Client: The target is a DUF4160 domain-containing protein from Rhodoplanes serenus, possibly just one domain of it. The site spans helices, strands and an acidic C-terminal tail.

Target sequence: MPTIAYFLGLSVRMFFNGHEPPHVHVRHQGFRARVMIADGAIIDGHLPPTVARILRDWTALRRDALMRNWQAAREEAPLEFIGGLEDD

Starting antibody Fv: VH: EVQLVESGGGLVQPGGSLRLSCAASGFTGRYNIIHWVRQAPGKGLEWVASILLDYGFASYADSVKGRFTISADTSKNTAYLQMNSLRAEDTAVYYCARSGTYYDYRRGYRVPIGFAYWGQGTLVTVSS VL: DIQMTQSPSSLSASVGDRVTITCRASQSIRDNLAWYQQKPGKAPKLLIYSASSLQSGVPSRFSGSRSGTDFTLTISSLQPEDFATYYCQQYYRDPSTFGQGTKVEIK

The predicted pose of the binder on its target:
């Protein structure tokens, strides 16, 4: 399960053979959750409220890249490493 | 024009406290992260703490956890570093810094490019 | 944590020399590496980002490259204003970490 992002102390991973709906696995300081790509919602697990908000915003900003990775993972193709939450 | 300006450095006794400020201006993005980076005399650079301003989301280096607190006043675009229980090894120039970003047309979003913006630094000396 | 090891710690060079500084990451950081220049009493200045991309306003005599976890900063023809200390930084994974620095001195 490759890591596809590191930012703000979060790590984000994606399975090559993940089940629908499209999702990622998130870890932060011992907290773990599965998060939906479509809306950033937690499928299961737990993240502190601020971290959950960050993930919702990040998934919205990176949704196209996340879905490209989801499709690549189903094809067992290389995954893109995705940028964090910064803009200027 | 983008600027970062530190203030609040000075001489303090071991065990004392000091509050640093980093005033940011000219940034237009929504996701502003301010970093504190320090440099002890004659030494290299060490990341200390960061805050995502609008979220109040802070992170700290292990060397300062429990002693330093980073906070923000988003109405002033200012980050604060409250330093408590100061030790001699905390003696350093403290810089605030911010990542730059670059729009990557192939990816369709902005990516970080390292610390493109730095303040002038403020000296903290912890000595009797 | 990812450790960044720079070499050499210092070097002496003359104006016009080609200077090479290397930085090794303790694990993969992809291309998430920056190079900085710092002069005494000043803040660091970003030179290179993404291992090989030149920051705006930085002279083209500066270049960066990567081979696996080994990264190189090259100054093709050293100028008087290039005598400074240079740092690498990985920004791949928190905590972000810096190399210990390389001081470039006039011979």
């Amino acid at each position: 399960m490759p890591t596809i992002a590191y930012f703000l102390g979060l790590s984000v991973r994606m399975f090559f053979n993940g089940h629908e709906p499209p999702h990622v696995h998130v870890r932060h300081q011992g907290f773990r959750a599965r998060v939906m790509i479509a809306d950033g919602a937690i499928i299961d697990g737990h993240l502190p409220p601020t971290v959950a908000r960050i993930l919702r915003d990040w998934t919205a900003l990176r949704r196209d890249a996340l879905m490209r990775n989801w499709q690549a993972a189903r094809e067992e193709a290389p995954l893109e490493f995705i940028g964090g939450l910064e803009d200027d | 024009e983008v600027q970062l300006v530190e203030s609040g450095g000075g001489l303090v006794q071991p065990g004392g406290s000091l509050r640093l400020s980093c005033a940011a201006s000219g940034f237009t993005g929504r996701y502003n992260i301010i970093h504190w980076v320090r440099q002890a005399p004659g030494k290299g650079l060490e990341w200390v703490a960061s805050i995502l301003l609008d979220y109040g989301f802070a992170s700290y280096a292990d060397s300062v956890k429990g002693r330093f607190t980073i906070s923000a006043d988003t109405s002033k675009n200012t980050a604060y570093l409250q330093m408590n229980s100061l030790r001699a090894e905390d003696t350093a120039v403290y810089y605030c810094a911010r990542s730059g970003t670059y729009y990557d047309y192939r990816r369709g979003y902005r990516v970080p490019i390292g610390f493109a913006y730095w303040g002038q630094g403020t000296l903290v000396t912890v000595s009797s | 944590d990812i450790q960044m090891t720079q070499s050499p710690s210092s070097l002496s060079a003359s104006v016009g020399d080609r200077v090479t500084i290397t930085c090794r990451a303790s694990q993969s950081i992809r291309d998430n590496l920056a190079w900085y220049q710092q002069k005494p009493g000043k803040a660091p200045k970003l030179l290179i980002y993404s291992a090989s991309s030149l920051q705006s306003g930085v002279p083209s005599r500066f270049s960066g490259s990567r081979s696996g976890t080994d990264f190189t900063l090259t100054i093709s023809s050293l100028q008087p204003e290039d005598f400074a200390t240079y740092y690498c930084q990985q920004y791949y994974r928190d905590p972000s970490t810096f190399g210990q620095g390389t001081k470039v001195e006039i011979k």

Consultant: All structures here are modelled, so every effect on binding is a prediction, not a measurement. HC and LC mark the antibody's heavy and light chains, each numbered sequentially; unprefixed residues are the target's.

Client: What does HC T28I in CDR-H1 do?

Consultant: Predicted affinity falls sharply. The threonine grazes D88, while isoleucine makes no lasting contact, and neighbouring HC G29 loses its backbone hydrogen bond to D88. A greasy side chain may suit this acidic spot poorly.

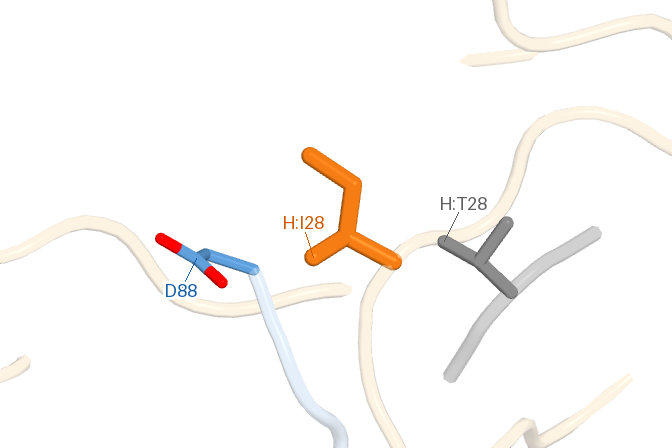
HC T28I near D88, with the old side chain gray, the new one orange and target residues blue. In every panel, a dashed line is a polar contact in that particular model; a bond that most other predictions lack is treated as absent in the text.

Client: And HC F57L in CDR-H2?

Consultant: Predicted affinity is essentially unchanged. Leucine gives up H28, T50 and V51 but keeps L8 and I54, which may be the hydrophobic contacts that matter. The starting design stays the current lead.

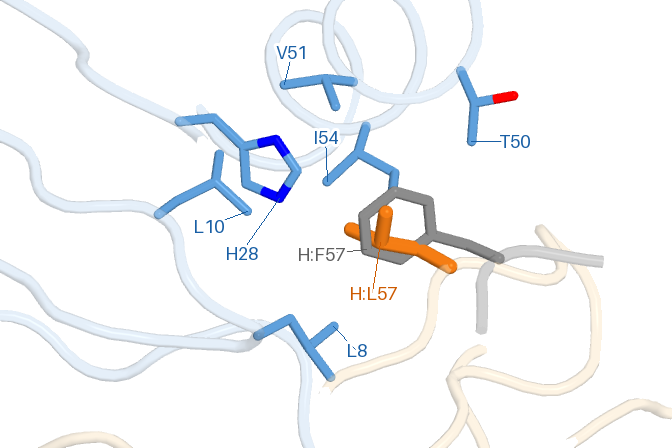
HC F57L with L8, L10, H28, T50, V51 and I54.

Client: What about LC N32Y with LC R93Y?

Consultant: That is a predicted loss. LC Y32 meets F81 more fully than asparagine does, but LC Y93 lies against Y6 without arginine's hydrogen bond. The extra aromatic contact apparently doesn't compensate.

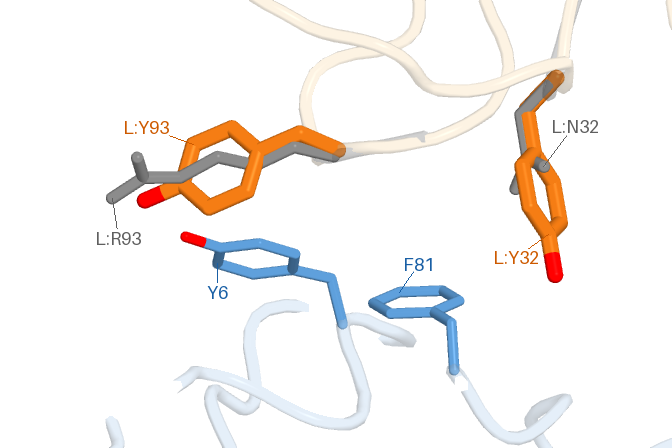
LC R93Y and LC N32Y with Y6 and F81.

Client: HC S99A and HC P112A, in CDR-H3?

Consultant: Predicted affinity rises, and this variant becomes the current lead. HC 99 loses its hydrogen bond to E86, while HC A112 nestles against that glutamate, which proline only brushes. Closer fit may outweigh the bond, though neither swap is isolated.

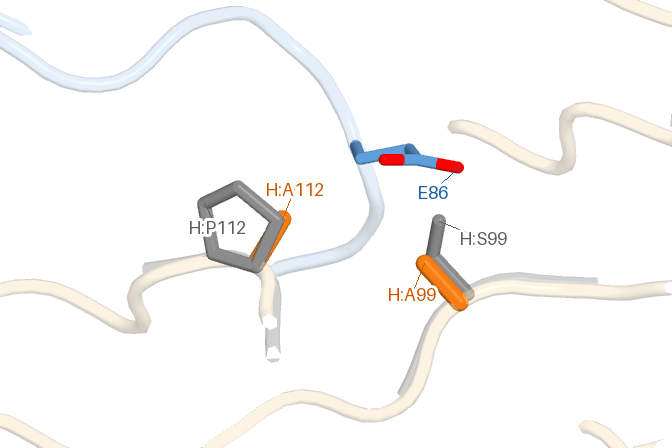
HC P112A and HC S99A around E86.

Client: How does HC D54Y with HC Y55D fare?

Consultant: It brings a large predicted loss, with no reliable placement of the antibody. In the current lead, HC D54 skims R53, and HC Y55 covers T50, R53 and I54 and hydrogen-bonds to D57. Aspartate there would remove the ring and could repel D57.

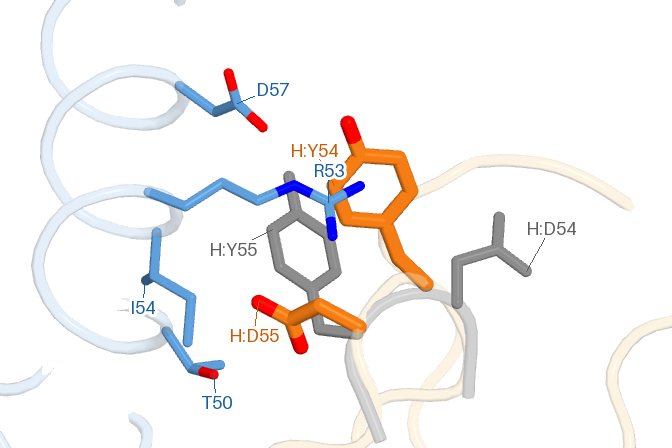
HC Y55D and HC D54Y, overlaid on the earlier design's pose, with T50, R53, I54 and D57.

Client: Suppose we combine HC G29K, HC Y109T and LC D94S.

Consultant: Predicted affinity is much lower. The lysine reaches D87 and D88, and threonine hydrogen-bonds to R62. But tyrosine's bond to the G83 backbone goes, as do aspartate's to the L8 and G9 backbone. Any of the swaps could be responsible.

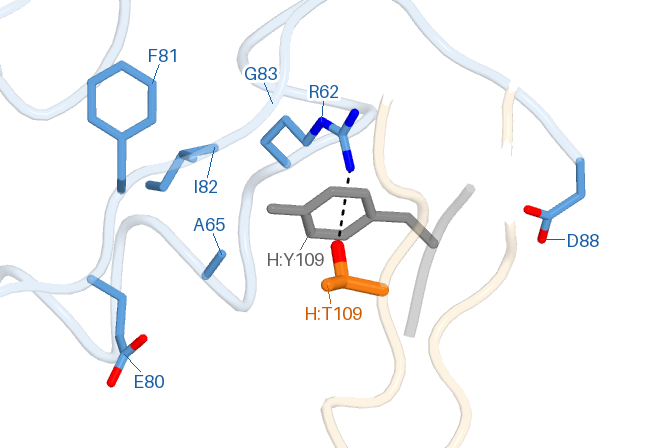
HC Y109T with R62, A65, G83 and nearby target residues.

Client: LC R93H alone, in CDR-L3?

Consultant: Predicted affinity falls. Both side chains rest against Y6, so the contacts don't explain it. Arginine's length or charge may suit that ring better.

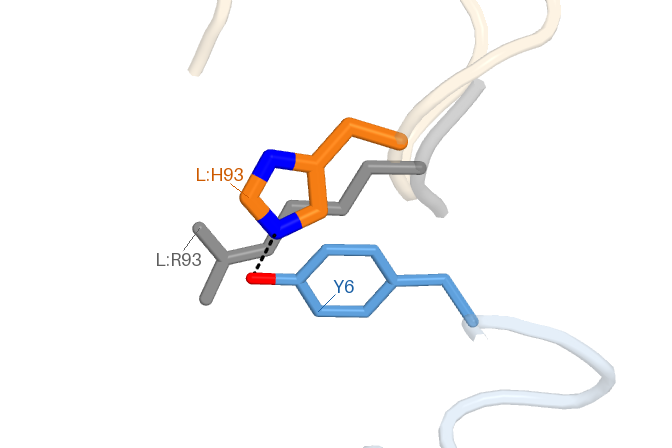
LC R93H beside Y6.

Client: And HC R30L, HC F57M and HC R110N together?

Consultant: The variant shows a predicted loss. HC L30 keeps the backbone bond to D87, methionine keeps phenylalanine's partners except T50, and HC N110 loses arginine's contact with D88. Removing positive charges near the acidic tail is a plausible cause.

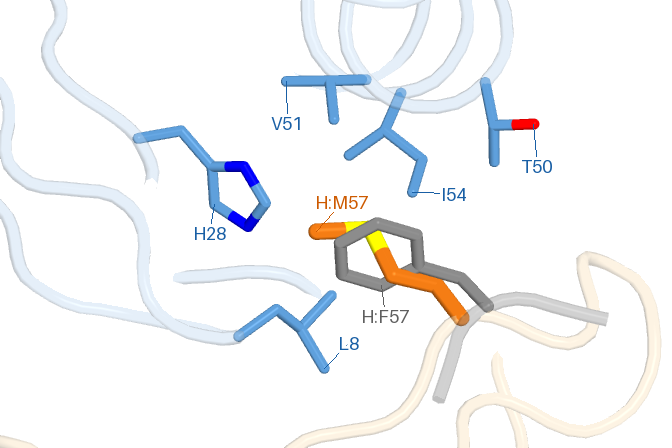
HC F57M with L8, H28, T50, V51 and I54.

Client: What happens with HC I33V in CDR-H1?

Consultant: There is a predicted gain, making this the current lead. Isoleucine touches L8, whereas valine sits against E86, and HC G29 regains its backbone bond to D88. One less carbon may let the tail settle better.

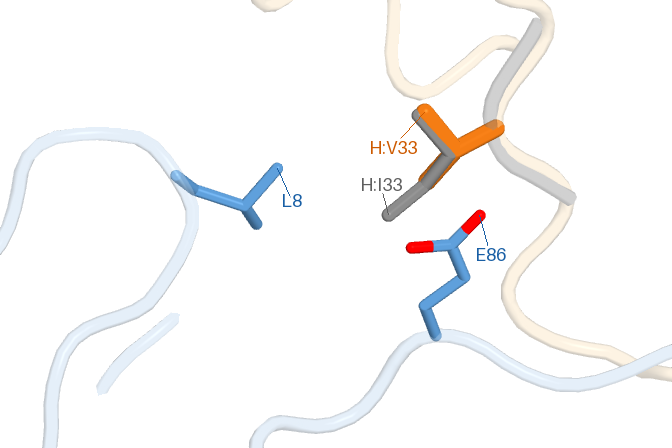
HC I33V with L8 and E86.

Client: HC L52G, HC A99R and LC R30P?

Consultant: Predicted affinity drops steeply, and the model can't settle on a binding position. The original residues contact I54, E86 and F81, respectively. Glycine removes a hydrophobic side chain and arginine may crowd E86, but both explanations are guesses.

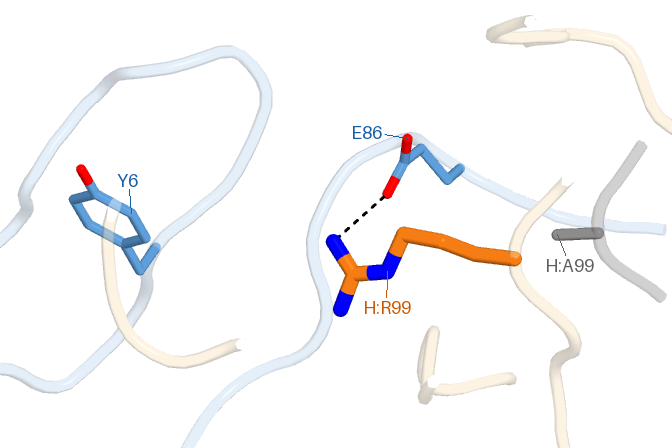
HC A99R with Y6 and E86.

Client: How about HC L53M, HC D54I and LC D94L?

Consultant: Predicted affinity is higher, so all these swaps pass into the current lead. LC L94 trades hydrogen bonds with the L8 and G9 backbone for hydrophobic contact with L8. Neither HC swap holds a contact itself, though nearby HC L52 now reaches L8. Better burial of L8 may help, as may shedding negative charge; the credit can't be divided.

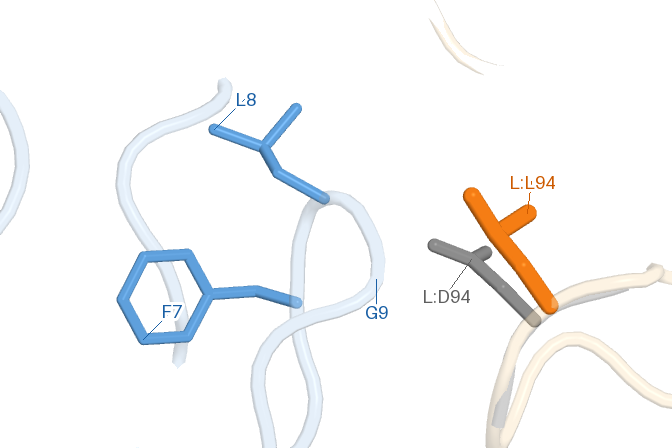
LC D94L with F7, L8 and G9.

Client: HC V33N with LC R30F?

Consultant: The predicted loss is large. Asparagine loses valine's contact with E86 and only brushes L8, while HC L52 slips off I54. LC F30 still meets F81, as arginine does, so suspicion leans toward the asparagine.

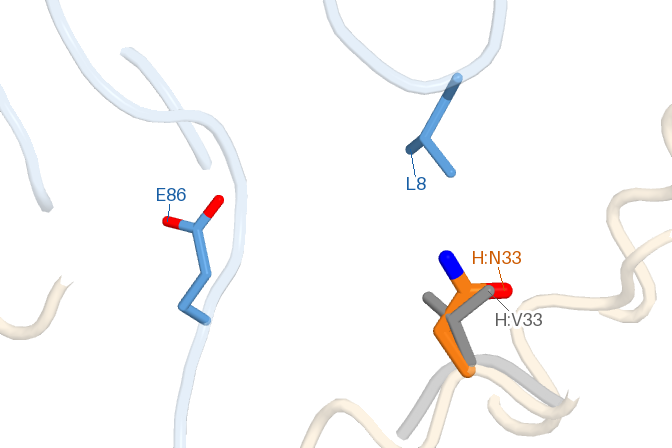
HC V33N with L8 and E86.

Client: What of HC V33T, HC L52M and HC R110K?

Consultant: Predicted affinity falls. Threonine hydrogen-bonds to E86, and lysine moves the salt bridge from D88 to D87. However, methionine keeps L8 without I54, and HC Y31 loses D57. The new polar bonds seem not to repay a weaker grip on the helix.

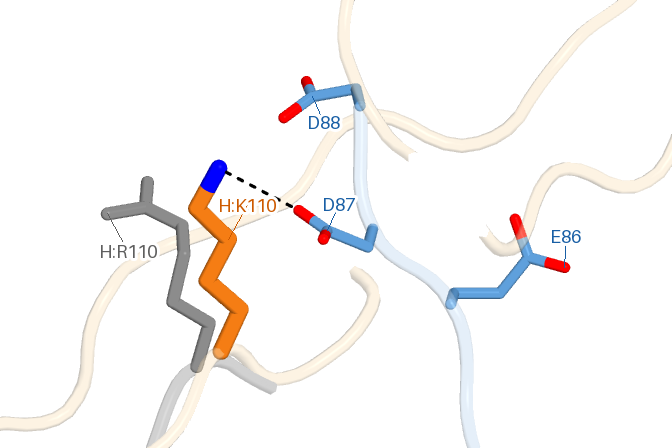
HC R110K with E86, D87 and D88.

Client: And LC R30T with LC R93P?

Consultant: Predicted affinity is lower. Threonine loses F81, and proline touches Y6 without arginine's hydrogen bond. Long side chains seem useful for reaching these aromatics.

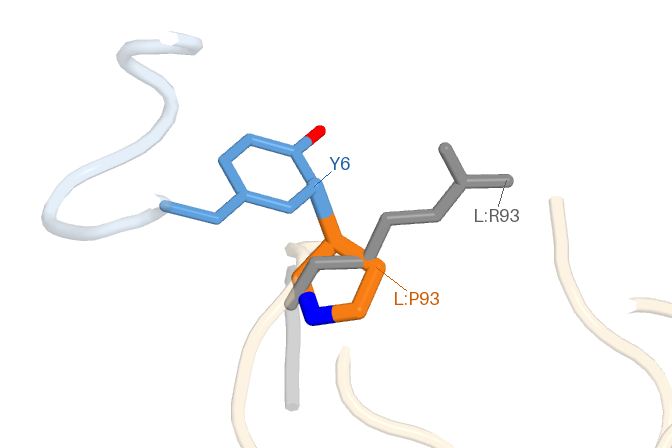
LC R93P beside Y6.

Client: HC V33A by itself?

Consultant: A large predicted loss follows. Alanine still touches E86, but HC Y31 loses D57 and HC L52 loses I54. Valine may be the size that braces these neighbours, with isoleucine a little bulky and alanine too small.

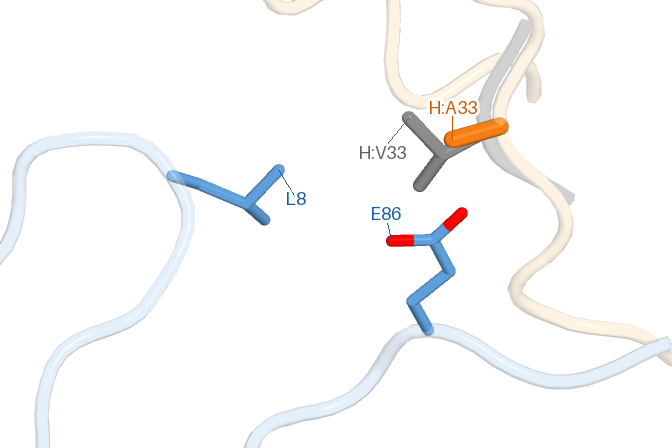
HC V33A with L8 and E86.

Client: What about HC Y31D and LC Y92M?

Consultant: Predicted affinity falls a long way. HC Y31 lies across D57, L61, L85 and D87, hydrogen-bonding to D57 and, through its backbone, D87. Aspartate keeps only glancing contacts and puts negative charge beside the acidic tail. LC M92 retains F81 but loses Y6.

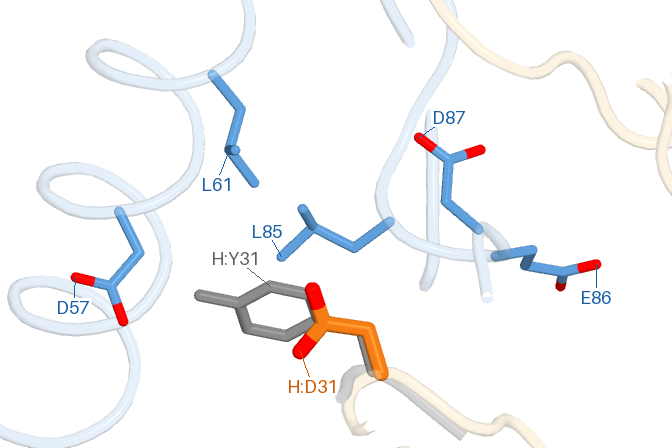
HC Y31D with D57, L61, L85, E86 and D87.

Client: HC G29D, HC Y109W and LC Y92K?

Consultant: Predicted affinity is far lower. HC D29 loses the backbone bond to D88 and sits near like-charged D87. Tryptophan spreads over R62, A65 and I82 but drops the G83 bond, while lysine loses F81 and scarcely reaches Y6. Each could contribute.

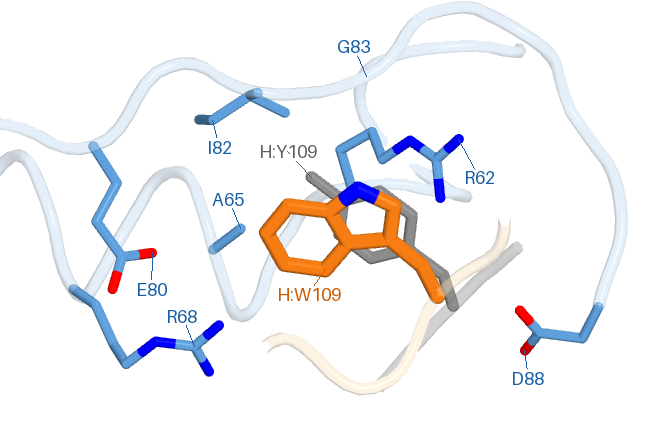
HC Y109W with R62, A65, I82, G83 and nearby target residues.

Client: And HC Y31F?

Consultant: Predicted affinity holds about level, so the current lead stands. Phenylalanine loses the D57 hydrogen bond but keeps the ring contacts and backbone bonds to D87. The hydroxyl looks dispensable.

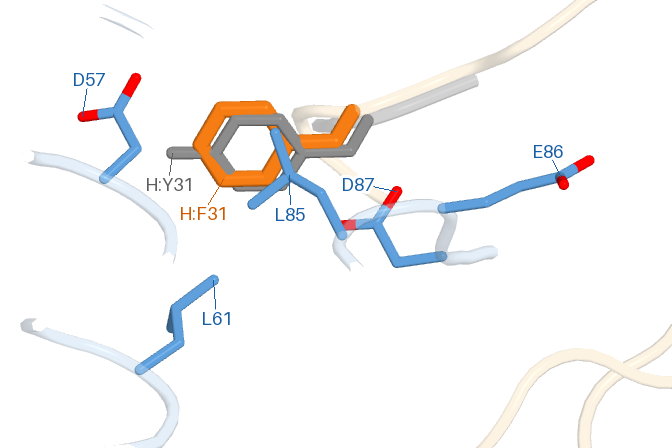
HC Y31F with D57, L61, L85, E86 and D87.

Client: Which design is best overall?

Consultant: The one carrying HC I33V, HC L53M, HC D54I, HC S99A, HC P112A and LC D94L. Its predicted affinity is far higher than the start's, and its interface is modelled with confidence.

Final sequences: VH: EVQLVESGGGLVQPGGSLRLSCAASGFTGRYNVIHWVRQAPGKGLEWVASILMIYGFASYADSVKGRFTISADTSKNTAYLQMNSLRAEDTAVYYCARAGTYYDYRRGYRVAIGFAYWGQGTLVTVSS VL: DIQMTQSPSSLSASVGDRVTITCRASQSIRDNLAWYQQKPGKAPKLLIYSASSLQSGVPSRFSGSRSGTDFTLTISSLQPEDFATYYCQQYYRLPSTFGQGTKVEIK

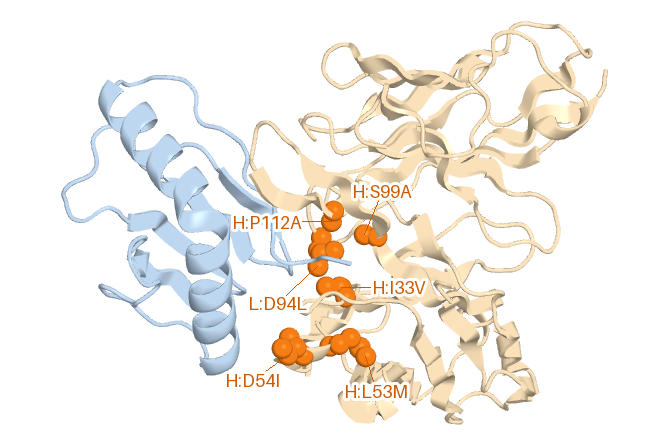
The final complex, with the target pale blue, the binder pale orange and side chains that differ from the start as orange spheres.

Client: So what does this target want from a binder?

Consultant: The predictions favor a close fit around the acidic tail: valine at HC 33 and small side chains at HC 99 and HC 112 against E86, backbone bonds from HC 29 to HC 31, and HC R110 pairing with D88. An aromatic ring at HC 31, either tyrosine or phenylalanine, covers L61 and L85.

Around L8 and I54, they favor hydrophobic residues: HC L52, LC L94 and phenylalanine or leucine at HC 57. The best design also keeps HC Y55 on the helix, HC Y109 reaching the G83 backbone, and LC R30, LC Y92 and LC R93 against Y6 and F81, though most of these are changed only alongside other swaps.

The predictions argue against isoleucine at HC 28, alanine at HC 33 and histidine at LC 93. Less certainly, they discourage aspartate facing D57 or the tail, and polar residues at HC 33.